Redesigning a minibinder for a Xanthomonas winged helix domain

The target is a winged helix-turn-helix domain-containing protein from Xanthomonas, and the sequence used here may be just one domain of it.

Target sequence: MLLYESLATQLRQQIEGGTLRAGERLPSIRQLAANHGISTATAVQACLQLEREGRVQARPRSGYFVRTTASALPVATPAMRRRKPGMADHPALQRVL

The starting design is a helical minibinder of 93 residues: DEELEYLIDMAAYAAKLKMEADMGDPEAERLFEEYAQRIKNLLEEDYSIEEFKRVMREIRENPEEFIDDNSPEMLEKFRRAVERFERRIEELL

Backbone model:
């Protein structure tokens, strides 16, 4: 497995498992590189992979952030709406860009 | 200064891609052109050319921070790629 793929997999798992939450800033590129013993270019490559996957978004001058798009099961047409927002006490769970 | 870190990181990665393309990797050449265009867009929308020149100076002065292989041969190839990358950006602007 390439170095950047290993880092991307670890970060992807943290995002999918909720350890890194929507809207959260990722560790800086320099922190990622230092923590994993890799160059900043390799750490950038991992973050760019996650960005192409739609999991993070770069904000110039600020860094990489977990996208705030709400994670939801596929929603069928209204005739079969099964999933309800069970988190009514969390109104920000609606789709946020 | 921390605001420039994103531009530093993107520019250094693009320069690394340029180095790899110059060594004959066609996928690196394709990615280089993609990221050169993205950096052009950053300079048009988010950063200034003066900030870009500061970033390029930082990369030239500290090349060993930006590639994994710090052998003298690879550092020299990286320095040449940094110059070519900067020239490519100036052409796009």
């Amino acid at each position: 497995m390439l170095l950047y793929e290993s880092l991307a997999t670890q970060l992807r798992q943290q995002i999918e498992g909720g350890t890194l939450r929507a809207g959260e800033r990722l560790p800086s590129i320099r922190q990622l590189a230092a923590n994993h013993g890799i160059s900043t270019a390799t750490a950038v490559q991992a973050c760019l992979q996650l960005e192409r996957e739609g999991r993070v978004q770069a904000r110039p001058r600020s860094g990489y952030f977990v996208r705030t798009t709400a994670s939801a099961l596929p929603v069928a047409t209204p005739a079969m709406r099964r999933r309800k927002p069970g988190m009514a006490d969390h109104p920000a769970l609606q789709r946020v860009l | 200064d921390e605001e420039l870190e994103y531009l530093i990181d993107m520019a250094a990665y693009a320069a690394k891609l340029k180095m790899e393309a110059d060594m004959g990797d066609p996928e690196a050449e394709r990615l280089f052109e993609e990221y050169a265009q993205r950096i052009k867009n950053l300079l048009e929308e988010d950063y200034s050319i003066e900030e870009f020149k500061r970033v390029m100076r930082e990369i030239r002065e500290n090349p060993e921070e930006f590639i994994d292989d710090n052998s003298p041969e690879m550092l020299e190839k990286f320095r040449r790629a940094v110059e070519r990358f900067e020239r490519r950006i100036e052409e796009l602007l």

The site on the target spans a helical surface, which includes Ile29, Arg30, Val44 and Leu48, a loop at Ser39, and the strands and turn from Ala58 to Tyr64, with Pro60 and Arg61 in the turn. The binder meets it with its first two helices, part of its third and some loop residues. Structures and outcomes here are all computed, so every verdict on binding comes from a prediction about the interface and none from a measurement. Each step edits the best design so far and is compared with it.

The first step, Tyr13Ser/Tyr35Met, is predicted to diminish binding. The binder's Tyr13 lies across the target's Ala41, Val44, Gln45 and Leu48, a patch that serine is too small to cover. Methionine at 35 reaches target Val44 but gives up the tyrosine's contact with target Leu48 and its hydrogen bond to target Arg52. Lost aromatic packing is a likely cost, and both tyrosines stay.

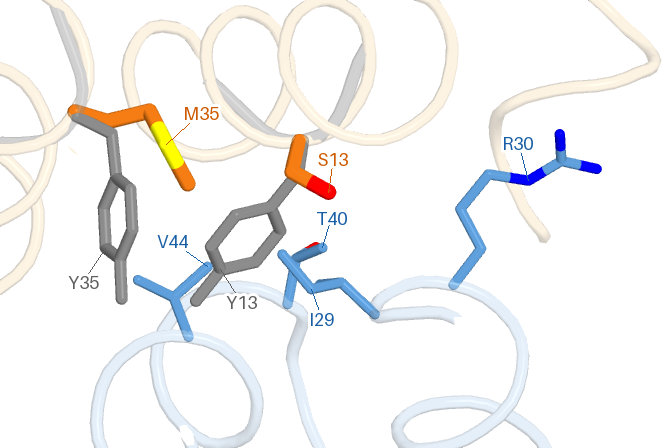
Tyr13Ser/Tyr35Met near target Ile29, Arg30, Thr40 and Val44, with old side chains in gray, new ones in orange and target residues in blue. Throughout, dashed lines are the polar contacts of just the one model drawn; the description keeps to bonds found in a majority of the models.

Asp9Glu/Ile67Arg is predicted to destabilize the complex severely. Glutamate keeps the aspartate's charge and still touches the target's Ile29 and Val44, but loses the salt bridge to target Arg30. Binder position 67 only grazes target Ser39 either way. The longer side chain at 9 may fit poorly, though the arginine could also be responsible. The pair is dropped.

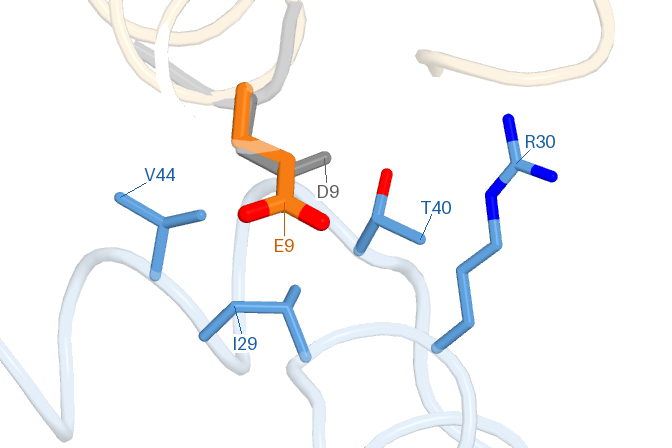
Asp9Glu beside target Ile29, Arg30, Thr40 and Val44.

Glu65Ala/Asp68Glu is predicted to be harmless, with no gain either. The binder's Glu65 hardly meets the target, so trimming it removes little. Glutamate at 68 repeats the aspartate's hydrogen bonds to the target's Ser39 and Thr42, whose hydroxyls are natural partners for a carboxylate. The starting design stands.

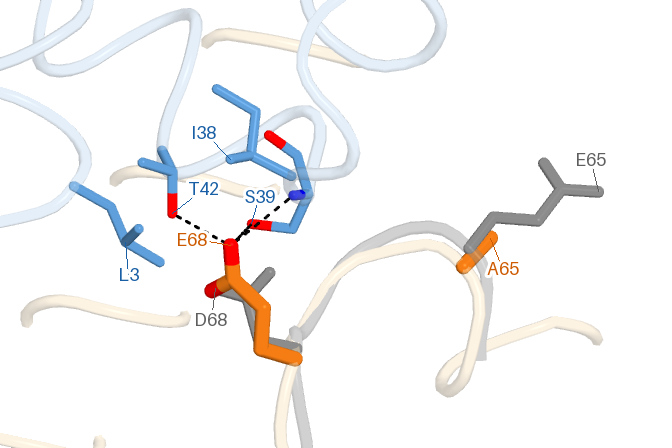
Asp68Glu/Glu65Ala with target Leu3, Ile38, Ser39 and Thr42.

With Glu5Trp/Tyr6Phe, predicted binding stays about level. Tryptophan rests on the target's Arg30, as the glutamate did. Phenylalanine keeps the tyrosine's contacts with target Ala58, Pro60 and Tyr64 and adds Arg61 and Gly63, so the hydroxyl seems dispensable. Neither edit is kept.

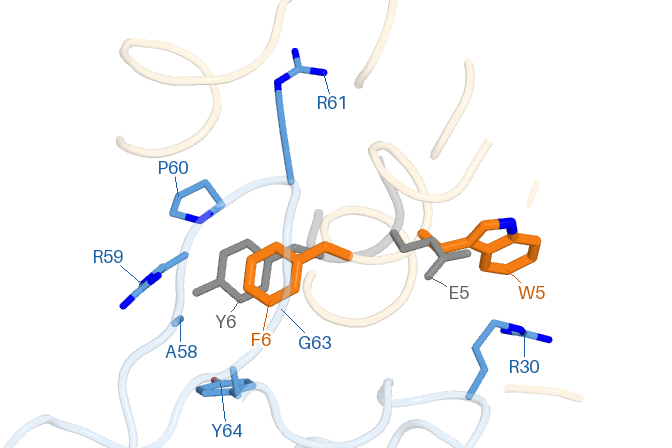
Tyr6Phe/Glu5Trp with target Arg30, Ala58 to Arg61, Gly63 and Tyr64.

Tyr47Met/Phe66Tyr is predicted to be harmful. The binder's Tyr47 leans on target Arg61 and hydrogen bonds to its backbone, whereas methionine has no hydroxyl and hardly reaches it. Either ring at 66 just skims the target. The change at 47 is therefore the more visible loss, and the design stays as it was.

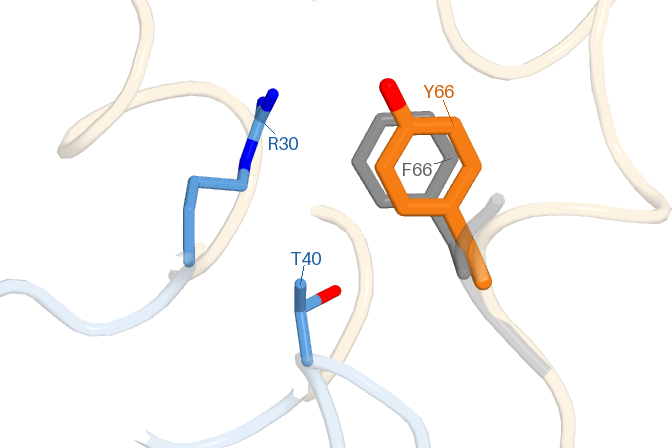
Phe66Tyr near target Arg30 and Thr40.

Next comes Glu3Arg/Asp68Glu, which is predicted to diminish binding sharply. The binder's Glu3 forms a salt bridge with target Arg61, and arginine replaces that attraction with two positive charges side by side. Glutamate at 68 keeps its hydrogen bonds and was tolerated earlier, so suspicion falls mainly on position 3. Both edits are discarded.

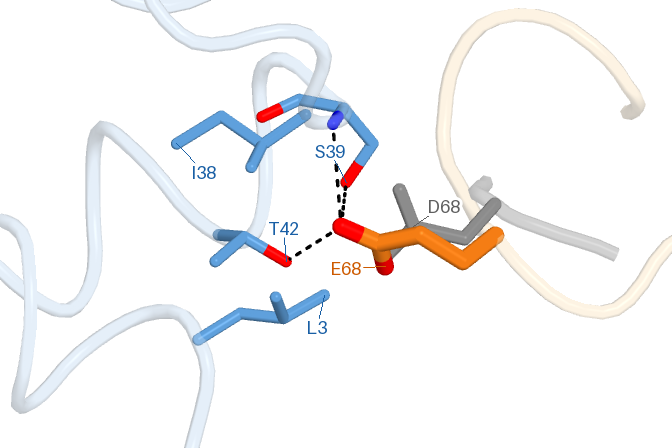
Asp68Glu among target Leu3, Ile38, Ser39 and Thr42.

Glu3Gly/Tyr6Phe is predicted to stabilize the complex. Glycine surrenders the salt bridge to the target's Arg61, while phenylalanine settles against target Pro60, Arg61, Gly63 and Tyr64. Tyr6Phe brought no gain with a different partner, which suggests that the glycine matters, perhaps by making room beside Arg61. This becomes the best design so far.

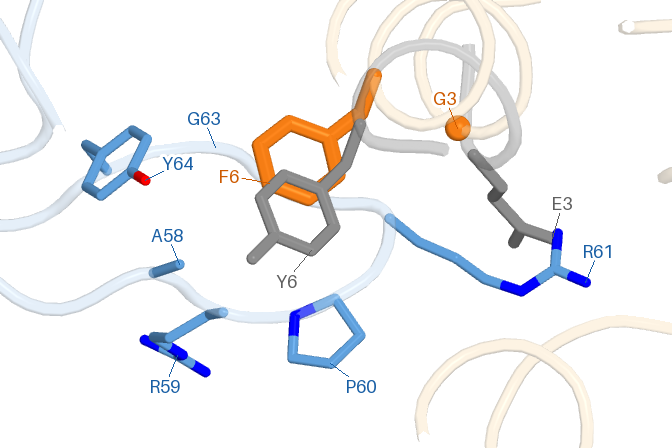
Tyr6Phe/Glu3Gly against target Ala58 to Arg61, Gly63 and Tyr64.

Glu5Pro/Ile8Tyr is predicted to be very harmful. Both old side chains only brush the target's Arg30. The new tyrosine hydrogen bonds to it and the proline touches target Arg61, but the binder's Asp9 loses its salt bridge to Arg30. Proline cannot donate a backbone hydrogen bond and may distort the first helix. The pair is not kept.

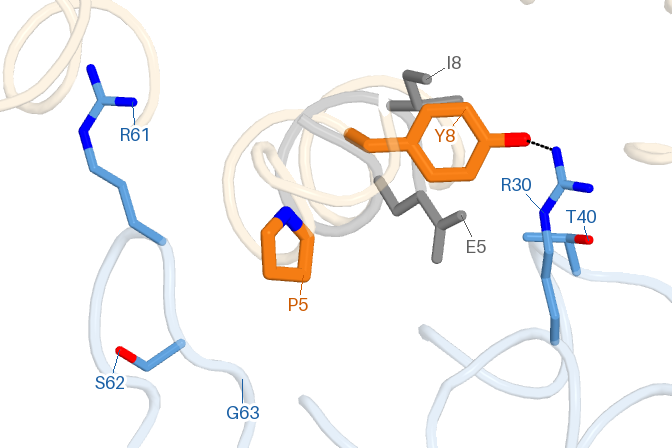
Glu5Pro/Ile8Tyr with target Arg30, Thr40, Arg61, Ser62 and Gly63.

For Glu5Arg/Glu51Asp, the prediction is a destabilized complex. The shorter acid at binder position 51 still pairs with target Arg61. Arginine at 5, however, brings a positive charge up to target Arg30, and the binder's Asp9 again loses its hold on that residue. Repulsion is a plausible cause, and both glutamates remain.

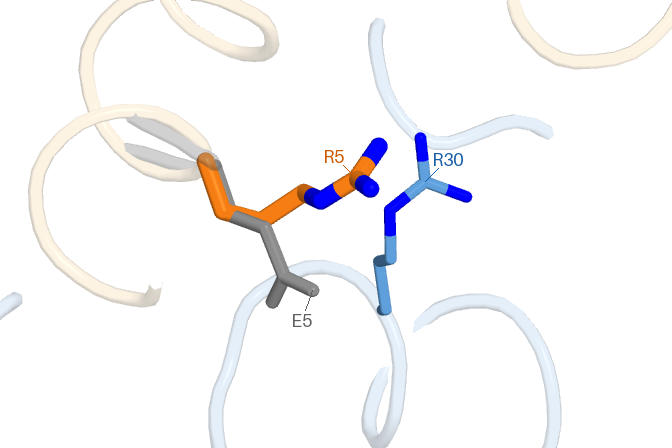
Glu5Arg next to target Arg30.

Gly3Glu/Glu51Phe is predicted to destabilize the complex greatly. Glutamate at 3 recovers its salt bridge with the target's Arg61, but phenylalanine at 51 gives up its own and finds no lasting contact. The binder's Phe6 also slips off target Pro60. An acid at 3 seems a poor substitute for one at 51, although losing the glycine may contribute too. Neither edit is adopted.

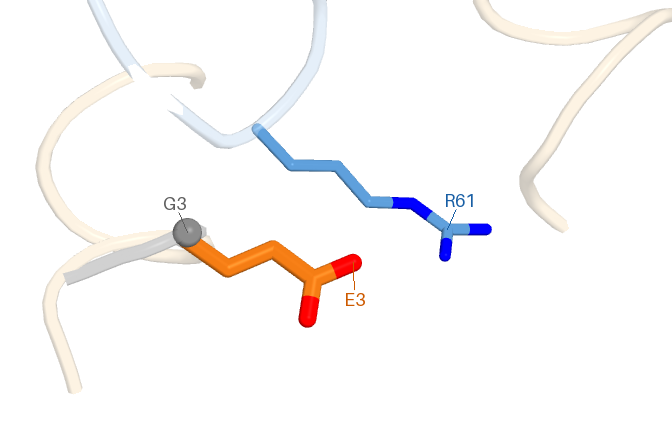
Gly3Glu beside target Arg61.

Asp9Gly/Asp46His is predicted to boost binding. Glycine removes a charged side chain from beside the target's hydrophobic Ile29, and the binder's Glu5 takes over the salt bridge to target Arg30. Histidine keeps the aspartate's contact with target Pro60 and its backbone hydrogen bond to target Arg61, and now packs against Arg61 too. The binder's Gly3 also gains a backbone hydrogen bond to that arginine. A closer fit may explain the gain, though the two edits cannot be separated. Both carry forward.

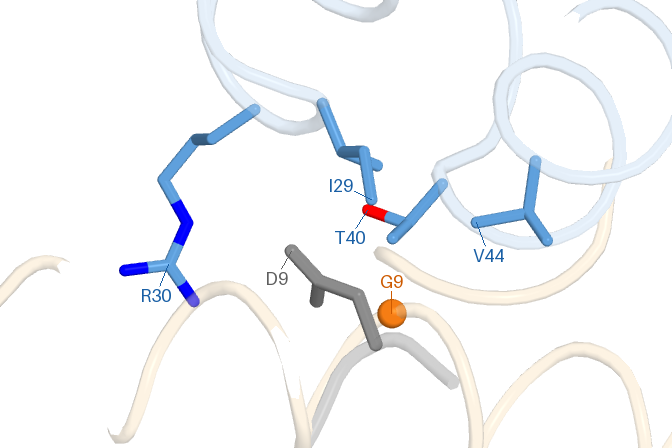
Asp9Gly with target Ile29, Arg30, Thr40 and Val44.

Leu4Glu/Glu76Arg is predicted to make no real difference. Neither binder position has a lasting contact with the target before or after, which probably explains why such large changes in charge are tolerated. The best design so far is unchanged.

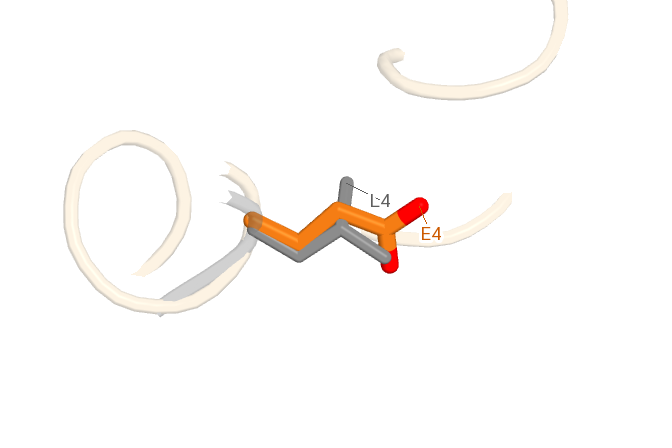
Leu4Glu, with no target residue close enough to be drawn.

Arg38Asn/Asp68Glu is predicted to diminish binding. The binder's Arg38 forms a salt bridge with the target's Glu51, which the short, neutral asparagine cannot replace. Glutamate at 68 again preserves its hydrogen bonds and also touches target Ile38. An uncompensated loss at binder position 38 is the likelier cause, and the pair is set aside.

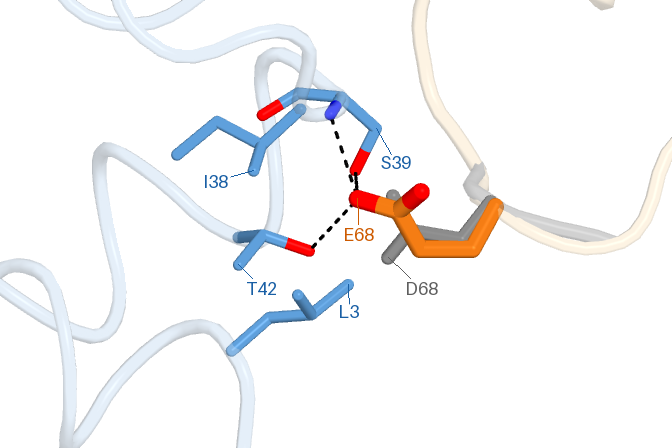
Asp68Glu alongside target Leu3, Ile38, Ser39 and Thr42.

The step Glu2Arg/Asp68Gly is predicted to be harmful. The binder's Glu2 pairs with target Arg25, so arginine turns an attraction into a meeting of like charges. Glycine at 68 erases the hydrogen bonds to target Ser39 and Thr42 and the contact with target Leu3. Either loss could matter, and neither edit is kept.

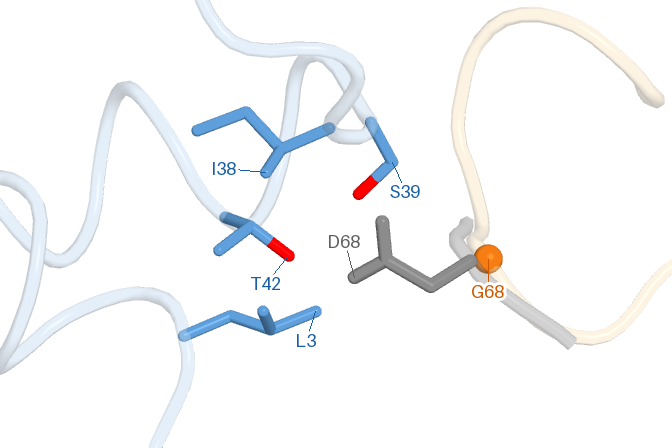
Asp68Gly near target Leu3, Ile38, Ser39 and Thr42.

Phe66His/Lys77Arg is predicted to be helpful. By now the binder's Phe66 rests on target Thr40, with its backbone hydrogen bonded to target Ser39 and Ala41. Histidine keeps all of this and adds a hydrogen bond to Thr40, something a phenyl ring cannot offer. Binder position 77 has no lasting target contact, so the histidine is the more likely source of the gain. Both edits join the best design so far.

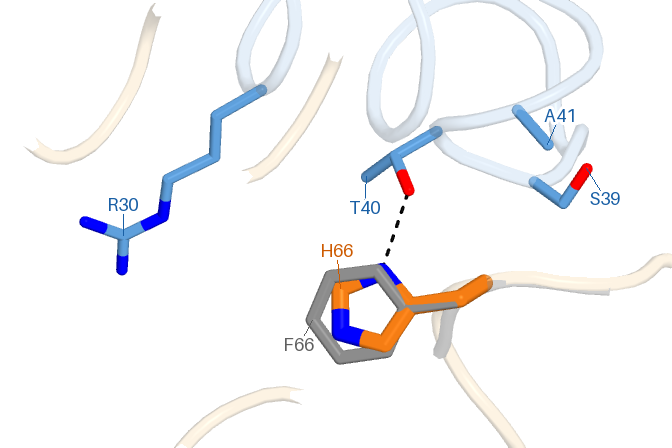
Phe66His with target Arg30, Ser39, Thr40 and Ala41.

Phe6His/His66Ser is predicted to leave binding about where it was. Histidine at 6 keeps the target's Gly63 and Tyr64 but lets go of Ala58, Pro60 and Arg61. Serine at 66 keeps the backbone hydrogen bonds but loses the ring's contacts with target Thr40, while the backbone of binder Glu65 gains a bond to it. The contacts do not really explain why these losses cost so little. The design is left as it is.

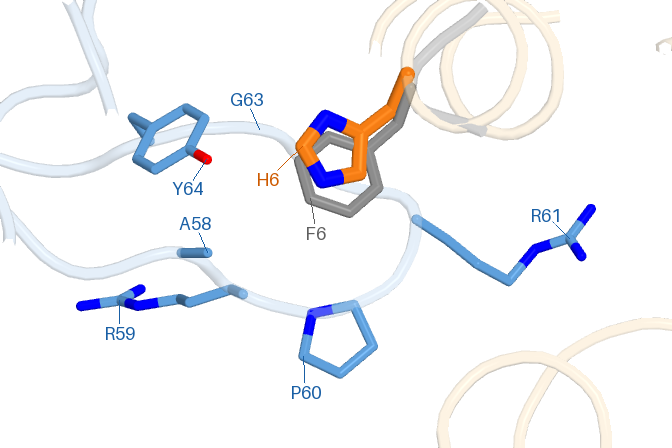
Phe6His facing target Ala58 to Arg61, Gly63 and Tyr64.

With Glu5Asn/Gly9Arg, the complex is predicted to be strongly destabilized. Asparagine loses the salt bridge to the target's Arg30. Arginine fills the space over target Ile29 and Thr40, where glycine made almost no contact, and places its positive charge near Arg30. Lost attraction, new repulsion and crowding may all contribute. The pair is rejected.

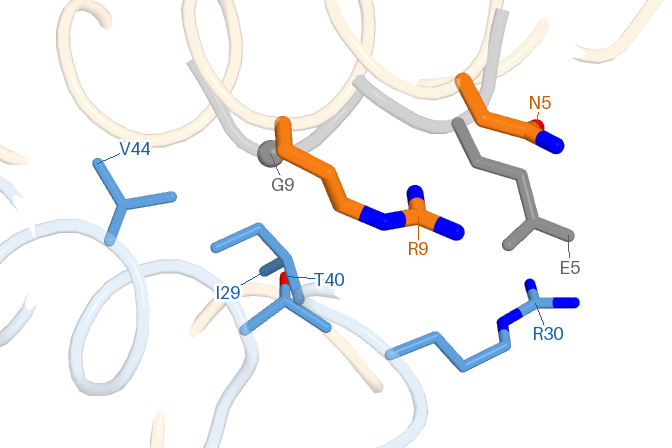
Gly9Arg/Glu5Asn with target Ile29, Arg30, Thr40 and Val44.

Glu2Arg/Glu65Asp is predicted to be harmless. Arginine again trades the salt bridge with target Arg25 for a like-charge contact, this time packing against it as well. Position 65 bonds to target Thr40 through its backbone, which aspartate preserves. Since Glu2Arg is tolerated here, Asp68Gly looks the likelier cause of the earlier setback. With no gain, neither edit is adopted.

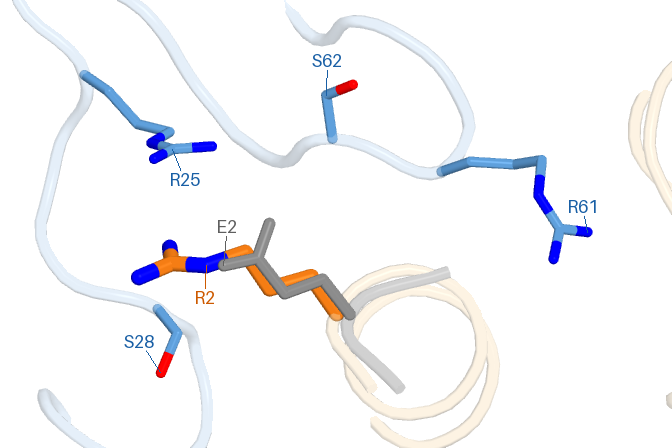
Glu2Arg near target Arg25, Ser28, Arg61 and Ser62.

Tyr35Glu/Arg38Phe is predicted to have little effect on binding. The binder gives up its packing on target Leu48 and its salt bridge with target Glu51. In exchange, the new glutamate pairs with target Arg95, and the phenylalanine lies against Arg95 and Leu97 at the end of the target chain. The new contacts may offset the old, and the design stays unchanged.

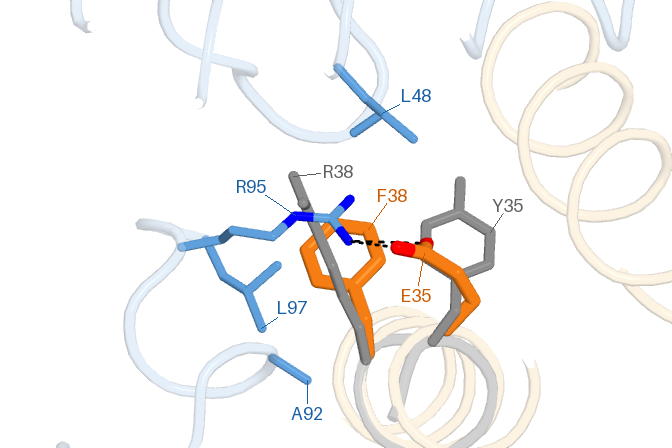
Arg38Phe/Tyr35Glu with target Leu48, Ala92, Arg95 and Leu97.

The best design overall carries Glu3Gly/Tyr6Phe/Asp9Gly/Asp46His/Phe66His/Lys77Arg. It has a confidently modelled interface and is predicted to bind far better than the starting design.

Final sequence: DEGLEFLIGMAAYAAKLKMEADMGDPEAERLFEEYAQRIKNLLEEHYSIEEFKRVMREIRENPEEHIDDNSPEMLERFRRAVERFERRIEELL

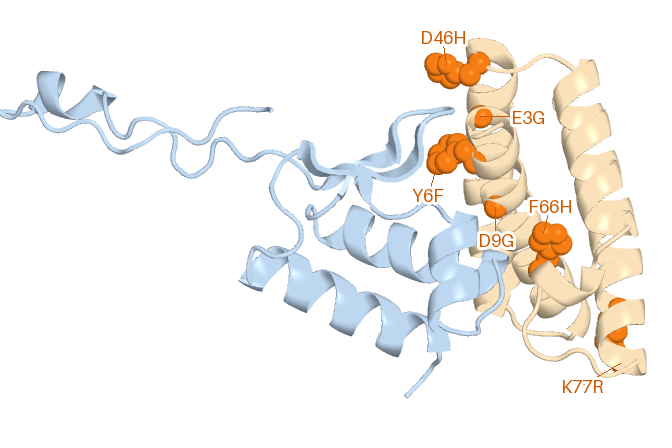
The final complex, with the target in pale blue, the binder in pale orange and side chains that differ from the start as orange spheres.

Because the edits came in pairs, what this target wants is partly inference. The predictions favor rings on its packing surfaces: binder Tyr13 over target Ala41, Val44, Gln45 and Leu48, and binder Phe6, His46 and Tyr47 around target Pro60 and Arg61, though histidine is tolerated at 6. They favor glycine at binder positions 3 and 9, even at the price of salt bridges, with the target's Arg61 and Arg30 met instead by binder Glu51 and Glu5.

In the binder's loop, the predictions favor an acid at 68 for target Ser39 and Thr42, and histidine at 66 for target Thr40, with serine tolerated there. Binder Tyr35 and Arg38 suit target Leu48 and Glu51, and seem replaceable when new contacts make up for them. The changes to avoid are arginine at binder positions 3, 5 or 9, proline at 5, a long side chain at 9, and stripping the ring from 13 or 47 or the acid from 51 or 68.